# Substitutions in a minibinder against a Vibrio protein-tyrosine-phosphatase

The target was a protein-tyrosine-phosphatase from Vibrio.

Target sequence: MFNRILVVCSGNICRSPLAKILFEKHLPSKQVDSAGLYVASNQLTNRCAHPSAIQVANTVQLDLSNHRAKQISPDLVEASDLILVMSHQHAEEIHLSVKGARSKTLLIGQWLGIGEIEDPICGDAVKFAECFATLEKCVLSWKKRIEVN

Starting binder sequence: QLVSAEELLAALDRAAAQVEMSPSDRRFFRMLRYIFKADPEDTFPREELRYLMRNFSPEFFEAFMRHV

Predicted complex (target, then binder):
Amino acid sequence: MFNRILVVCSGNICRSPLAKILFEKHLPSKQVDSAGLYVASNQLTNRCAHPSAIQVANTVQLDLSNHRAKQISPDLVEASDLILVMSHQHAEEIHLSVKGARSKTLLIGQWLGIGEIEDPICGDAVKFAECFATLEKCVLSWKKRIEVN
Amino acid sequence: QLVSAEELLAALDRAAAQVEMSPSDRRFFRMLRYIFKADPEDTFPREELRYLMRNFSPEFFEAFMRHV
């Protein structure tokens, strides 16, 4: 059963906060959390979500204002049943750096054939809207497969 | 080059009959079986399957790939 889901990107300020709140919207019975692979190294610990991520979530009445970035840890991995990453490179990084994570890590875009959710951080509002729309399609593909499990 | 969930389930079961699974392999095996059973007619690109199956041990990975 897939009760506890951890969504992971690099910085935990753009993609994974958006994915988390989309999972909470579409699968309200699941416990969803988010983290980043390079939060500590990029000095992002406790940072709010990117303003453009907050803005795009607001367009569908989803509130990211309380999000605070955190580094992925062994404790977060242990507490999860499923880990969803944005790219093949993220999957390889988790496999190498966090023991026990490999067996529960898949791409968020796995079922849509999307190998990478591009980081919108250097883009404009259009890039964030595209990222958000793509993430929602991915979330719905997962809902179809795990909602009753 | 697409592979169906039904074909993937059959390949998983054949590999499991041939290889003793570690606790990690058994967890991932159960996860994939639940996912593929949800829609047996679903299809997946073979190249994405290769990445997906690398989450298994090398021994199980090789046994699975022989059947796909």
């Amino acid at each position: 059963m897939f009760n506890r889901i951890l969504v992971v990107c690099s910085g935990n300020i753009c993609r994974s906060p958006l994915a988390k709140i989309l999972f909470e919207k579409h699968l309200p019975s699941k416990q969803v959390d988010s983290a980043g692979l390079y939060v500590a190294s990029n000095q992002l610990t406790n940072r709010c979500a990117h303003p453009s991520a907050i803005q795009v979530a607001n367009t569908v009445q989803l509130d990211l204002s309380n999000h605070r970035a955190k580094q992925i840890s062994p404790d977060l991995v242990e507490a999860s049943d499923l880990i969803l990453v944005m790219s093949h490179q993220h999957a390889e990084e988790i496999h190498l750096s966090v023991k026990g994570a490999r067996s529960k890590t898949l791409l968020i875009g796995q079922w849509l054939g999307i190998g990478e959710i591009e980081d919108p951080i250097c883009g404009d509002a259009v890039k964030f809207a595209e990222c958000f729309a793509t993430l929602e399609k991915c979330v719905l593909s997962w809902k179809k497969r795990i909602e009753v499990n | 080059q697409l592979v169906s969930a039904e074909e993937l389930l059959a390949a998983l079961d054949r590999a499991a009959a041939q290889v003793e699974m570690s606790p990690s392999d058994r967890r991932f095996f159960r996860m994939l079986r639940y996912i593929f059973k949800a829609d047996p007619e679903d299809t997946f690109p073979r190249e994405e399957l290769r990445y997906l199956m690398r989450n298994f041990s090398p021994e199980f990975f090789e046994a699975f790939m022989r059947h796909v």

All structures and changes in binding described here came from computation, not from measurement.

## Trial 1: F28S, M31N and F36L

These substitutions fell in the binder's second helix, where F28 lay against target S103 and L106, M31 against target F2, K104 and L106, and F36 against target W111. The variant scored far below the starting design, which remained the incumbent. It could not be placed reliably on the target, perhaps because two hydrophobic contact residues had become small and polar.

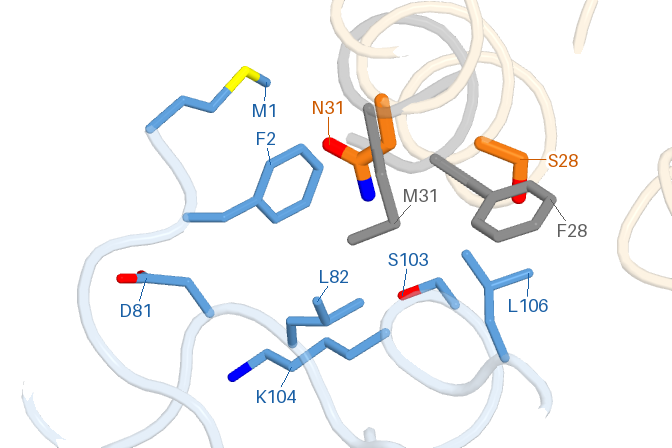
M31N and F28S near target F2, S103, K104 and L106, with old side chains gray, new ones orange and target residues blue. Only one of the repeated predictions is pictured each time, with dashes for its possible hydrogen bonds; the discussion ignores those that don't recur across predictions.

## Trial 2: L52R and R54Y

In the binder's third helix, L52 rested on target L106 and Q110, while R54 made a backbone hydrogen bond to target R102. With both replaced, the binder was predicted to bind more weakly. R52 hydrogen-bonded to target Q110 and met W111 but no longer L106, while Y54 added contacts with target H88 and A91. These gains may not have repaid the cost of putting a charge in leucine's place.

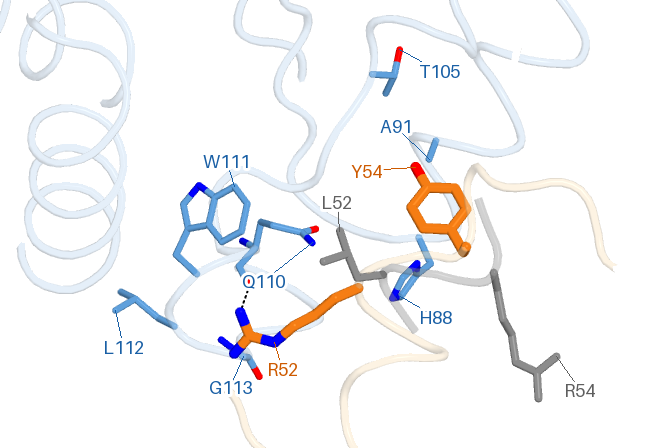
L52R and R54Y near target H88, A91, Q110 and W111, with the old binder laid onto the new pose.

## Trial 3: F44V

Valine replaced F44, a residue of the binder's second strand that leaned on target W111. Predicted binding was essentially unchanged. V44 only grazed target Q110 and W111, suggesting that the aromatic contact was dispensable. The substitution was not kept.

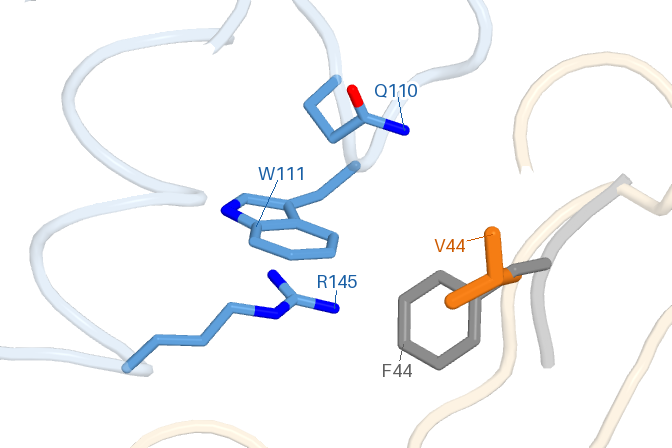
F44V beside target Q110, W111 and R145.

## Trial 4: A38Y, E48Q and N55D

Binder A38 only brushed target R145, and binder E48 sat loosely near target H88 and Q110. Binder N55 lay against target R102 and hydrogen-bonded to the backbone of T105. The variant scored below the incumbent and had no dependable pose. Aspartate lacks asparagine's side-chain hydrogen-bond donor, one possible cause among the three changes.

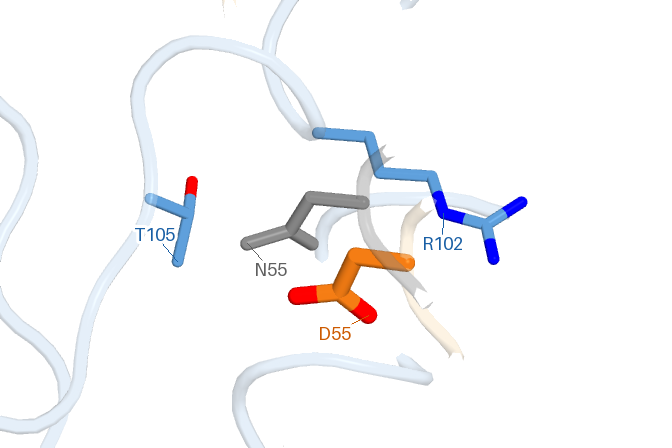
N55D beside target R102 and T105.

## Trial 5: L52R

Here the only change was arginine for binder L52, the neighbor of target L106 and Q110. The design was predicted to bind far more weakly, and no convincing complex emerged. A charged side chain probably suited this partly nonpolar spot poorly. Comparison with trial 2 suggests that R54Y had softened the penalty there.

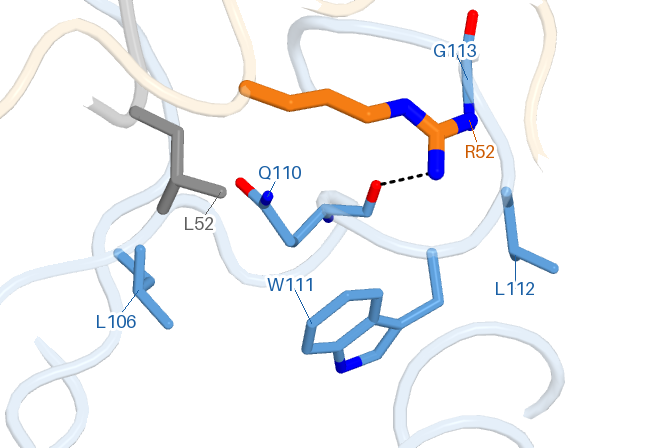
L52R among target L106, Q110 and W111.

## Trial 6: D42W, E48Q and L52N

The binder's loop residue D42 formed a salt bridge with target R145. It was replaced along with the loosely engaged E48 and with L52, which touched target L106 and Q110. This combination scored below the incumbent. Its placement was uncertain, so a lost salt bridge and lost nonpolar packing were only candidate explanations.

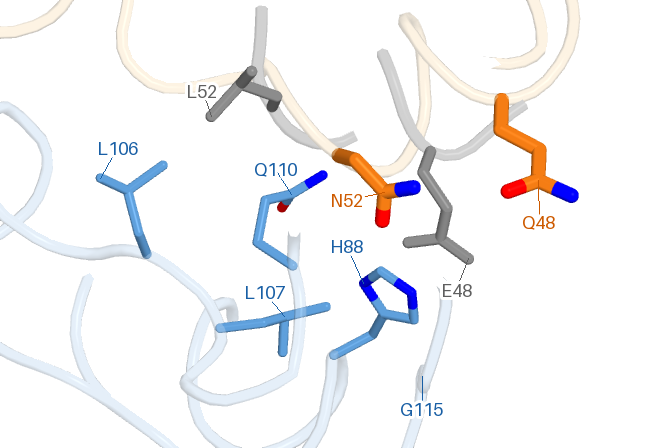
L52N and E48Q near target H88, L106 and Q110, with the variant laid onto the earlier design's pose.

## Trial 7: S24N

S24, in the binder's second helix, made only glancing contact with target S103. Asparagine there scored about level with the incumbent and was not adopted. It engaged target S103 just as lightly, so its amide apparently found nothing useful to do.

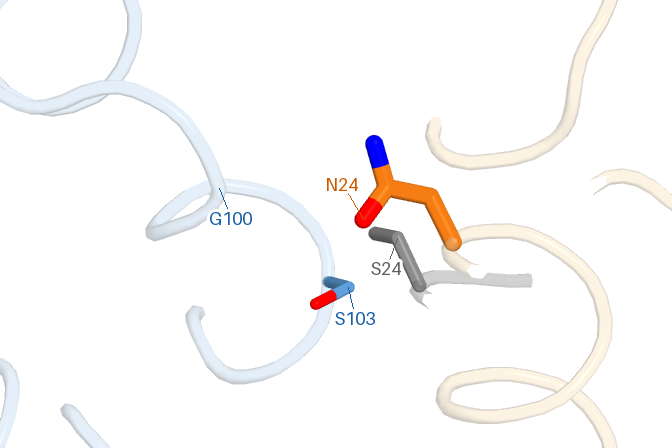
S24N near target G100 and S103.

## Trial 8: I35L and F36L

Two neighbors in the binder's second helix became leucine. I35 had nestled among target F2, W111, W142 and R145, and F36 had touched target W111. The modelled interface improved greatly, and this variant became the incumbent.

L35 kept the three aromatic partners but not target R145, while L36 scarcely reached target W111. Elsewhere, binder Y34 and D39 gained packing against target M1 and K144 respectively, and binder L52 loosened its contacts. Leucine branches farther from the backbone than isoleucine and favors helices, so it may have fitted the aromatic cluster better, although neither substitution was tested alone.

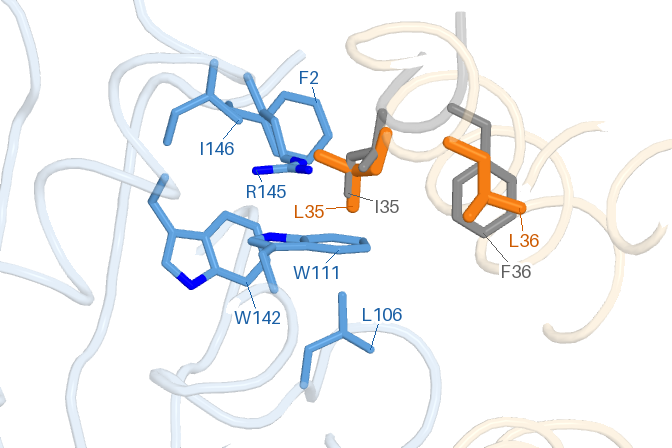
I35L and F36L against target F2, W111, W142 and R145.

## Trial 9: L35I and D42E

Binder L35, seated among target F2, W111 and W142, reverted to isoleucine, and binder D42, paired with target R145, lengthened to glutamate. The modelled interface deteriorated sharply. Yet I35 regained target R145, and E42 formed salt bridges with target K144 and R145, so the contacts did not explain the drop. A preference for leucine at position 35 would fit both this trial and the previous one, though D42E may have contributed.

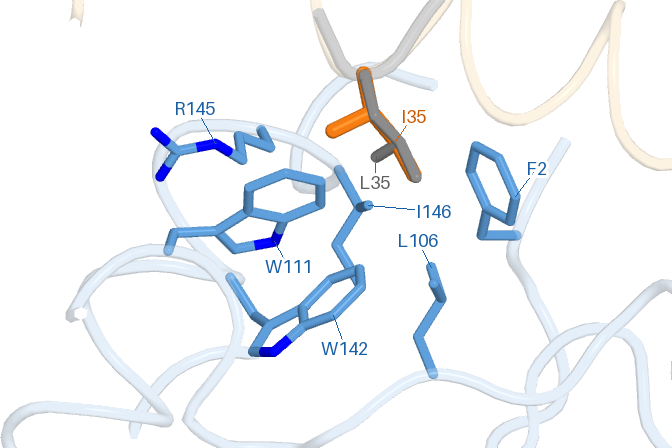
L35I among target F2, W111, W142 and R145.

## Trial 10: D39E, F44W and Y51I

In the incumbent, loop residue D39 formed a salt bridge with target K144, F44 touched target W111, and Y51 rested on target H88. The triple variant was predicted to bind more weakly. W44 and I51 kept their partners, whereas E39 lay against target K144 and R145 without a salt bridge. The longer side chain may have misplaced the charge, but its effect was not isolated.

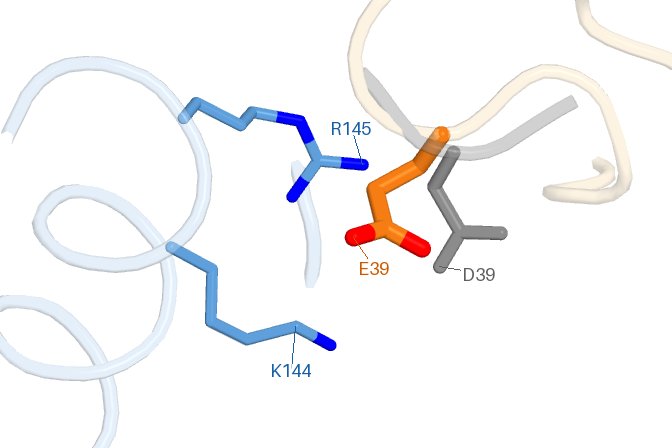
D39E beside target K144 and R145.

## Trial 11: S24H

Histidine replaced binder S24, which skimmed target S103. The result scored below the incumbent. H24 made only faint contact with target G100 and S103, leaving the cause unclear; a bulky ring may have been awkward at this edge.

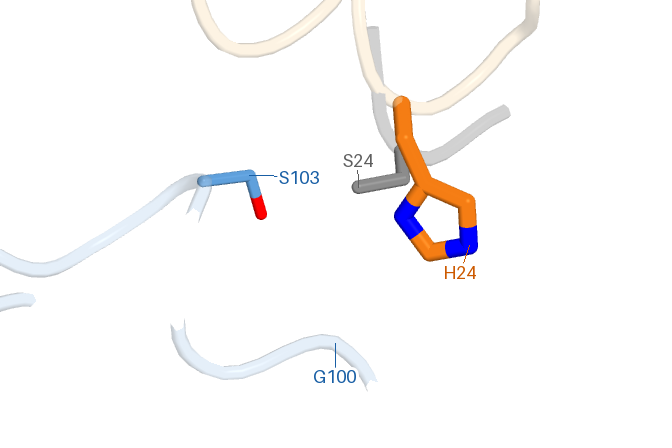
S24H near target G100 and S103.

## Trial 12: D42Q

Binder D42, the salt-bridge partner of target R145, became neutral glutamine. This design was predicted to bind more tightly and took over as the incumbent. Q42 hydrogen-bonded to target R145, lay against target W111 and bonded to its backbone. An amide can both donate and accept hydrogen bonds, which, with the extra reach, probably let it link the two residues.

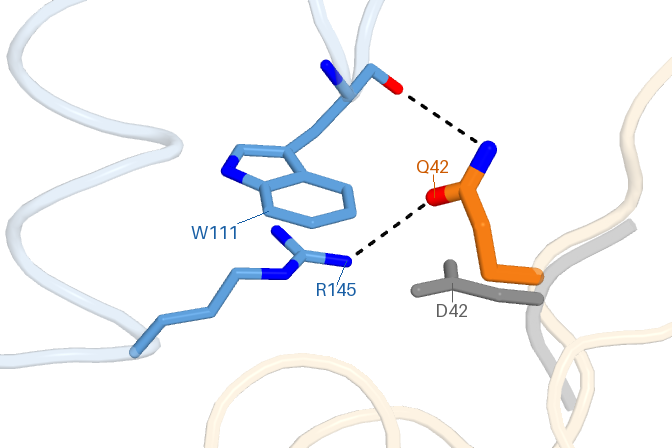
D42Q with target W111 and R145.

## Trial 13: Y51R, L52K and S57Q

Binder Y51 lay on target H88, L52 now only brushed target L106 and Q110, and the binder's loop residue S57 had no consistent partner. Replacing all three put the design far below the incumbent, without a trustworthy pose. Two added positive charges may have been unwelcome at a site already rich in lysine and arginine.

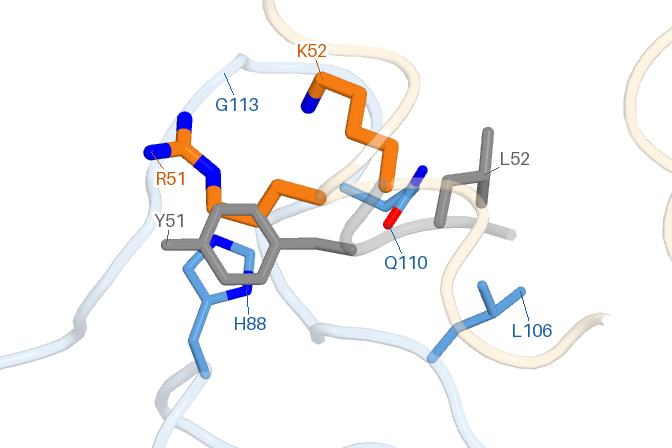
Y51R and L52K near target H88, L106 and Q110.

## Trial 14: F28L, M31W and Y51H

Binder F28 covered target S103 and L106, M31 contacted target F2, L82, K104 and L106, and Y51 met target H88. With these substitutions, the modelled interface deteriorated severely. L28 lost target L106 and hardly reached S103, W31 added target D81, and H51 stayed on target H88. Lost phenylalanine packing or crowding by tryptophan could each have been responsible.

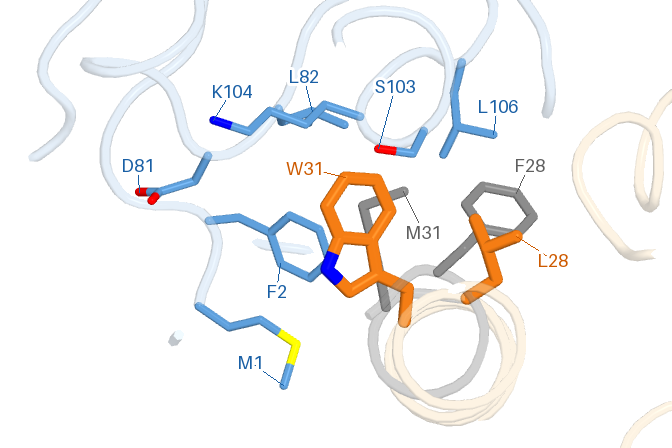
M31W and F28L near target F2, D81, S103, K104 and L106.

## Trial 15: M31I, Y34A and F44M

Binder M31 sat against target F2, L82, K104 and L106, Y34 against target M1, F2 and N149, and F44 against target W111. The variant scored above the incumbent, and all three substitutions were carried forward.

I31 retained target F2 and K104, while A34 touched target M1 and made a backbone hydrogen bond to N149. M44 had little contact, but binder L36 now settled against target W111. Less bulk may have let the helix seat better, though no single substitution could be credited.

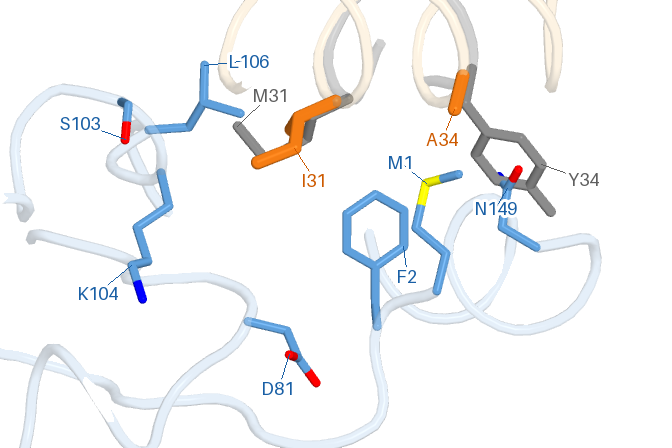
M31I and Y34A near target M1, F2, K104 and N149.

## Trial 16: L52Q, R54Y and N55D

In the binder's third helix, L52 lightly touched target L106 and Q110, as R54 did target E92 and R102. Binder N55 hydrogen-bonded with target R102 and T105. The substituted design was predicted to bind much more weakly. Q52 bonded to target Q110, and Y54 and D55 both lay against target R102, but position 55 lost its hydrogen bonds. As in trial 4, removal of that amide was a plausible contributor.

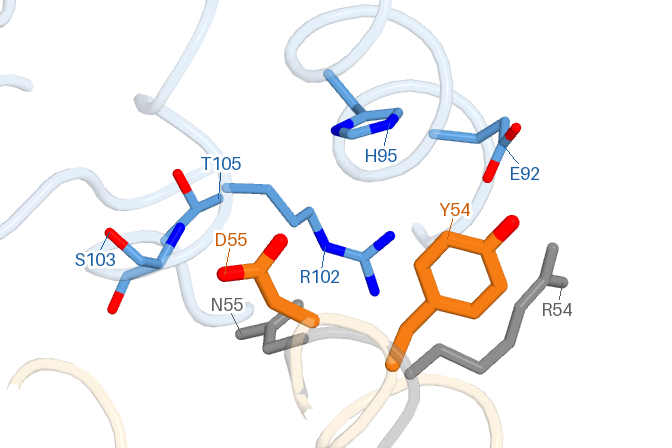
R54Y and N55D near target E92, R102 and T105.

## Trial 17: A34H, Y51G and N55Q

Binder A34 contacted target M1 and N149, Y51 rested on target H88, and N55 held target R102 and T105. The modelled interface deteriorated. H34 gained packing on target F2 and N149, but G51 had no steady partner, and Q55 bonded to the target backbone without packing against R102. Glycine may also have destabilized the binder's third helix.

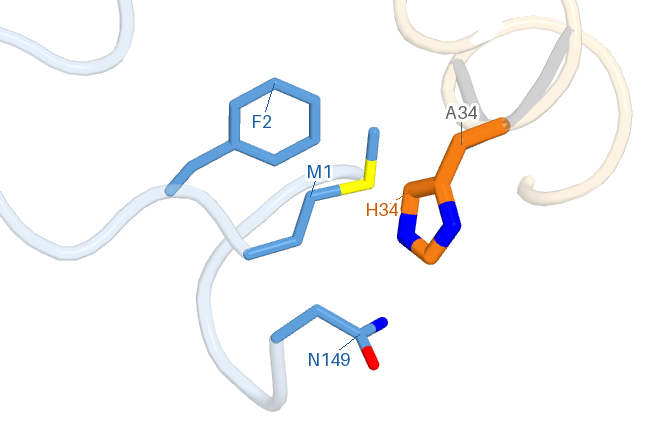
A34H beside target M1, F2 and N149.

## Trial 18: S24T

Threonine replaced binder S24, on the fringe of target R102 and S103. Predicted binding hardly moved, and the incumbent stayed. T24 made the same marginal contacts, so the added methyl group apparently mattered little.

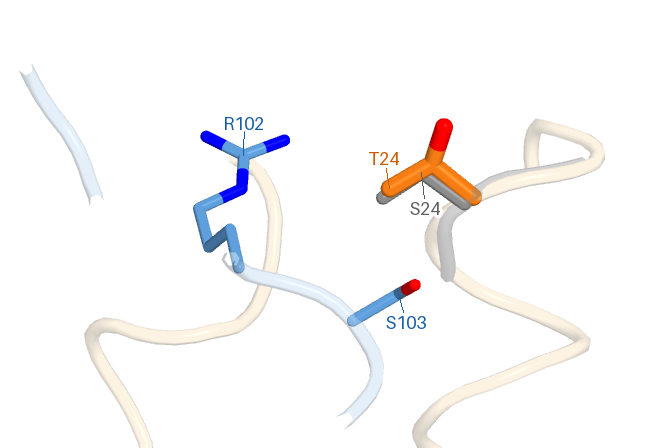
S24T near target R102 and S103.

## The resulting design

The best design was that of trial 15, carrying M31I, Y34A, I35L, F36L, D42Q and F44M. It was predicted to bind far more tightly than the start, with a confidently modelled interface.

Final binder sequence: QLVSAEELLAALDRAAAQVEMSPSDRRFFRILRALLKADPEQTMPREELRYLMRNFSPEFFEAFMRHV

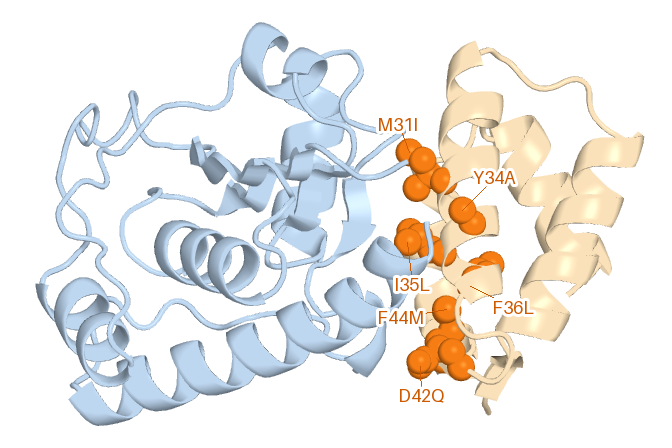
The whole final complex, with the target pale blue, the binder pale orange and side chains that differ from the start as orange spheres.

## What this target wants from a binder

The predictions favored a hydrophobic face on the binder's second helix: F28 against target S103 and L106, I31 against target F2 and K104, and L35 among target F2, W111 and W142, with L36 alongside. A small residue suited binder position 34, and position 44 needed no aromatic ring. Most of these preferences came from grouped substitutions.

Around that face, the predictions favored well-placed polar groups: binder D39 paired with target K144 and R145, Q42 linking target W111 and R145, and N55 holding target R102 and T105. Binder Y51 remained against target H88.

They disfavored charged or polar replacements for binder L52 and histidine at position 24. Combinations that replaced binder F28, Y51 or N55 also scored lower. Extra contacts alone were a poor guide, since several variants gained them and were still predicted to bind more weakly.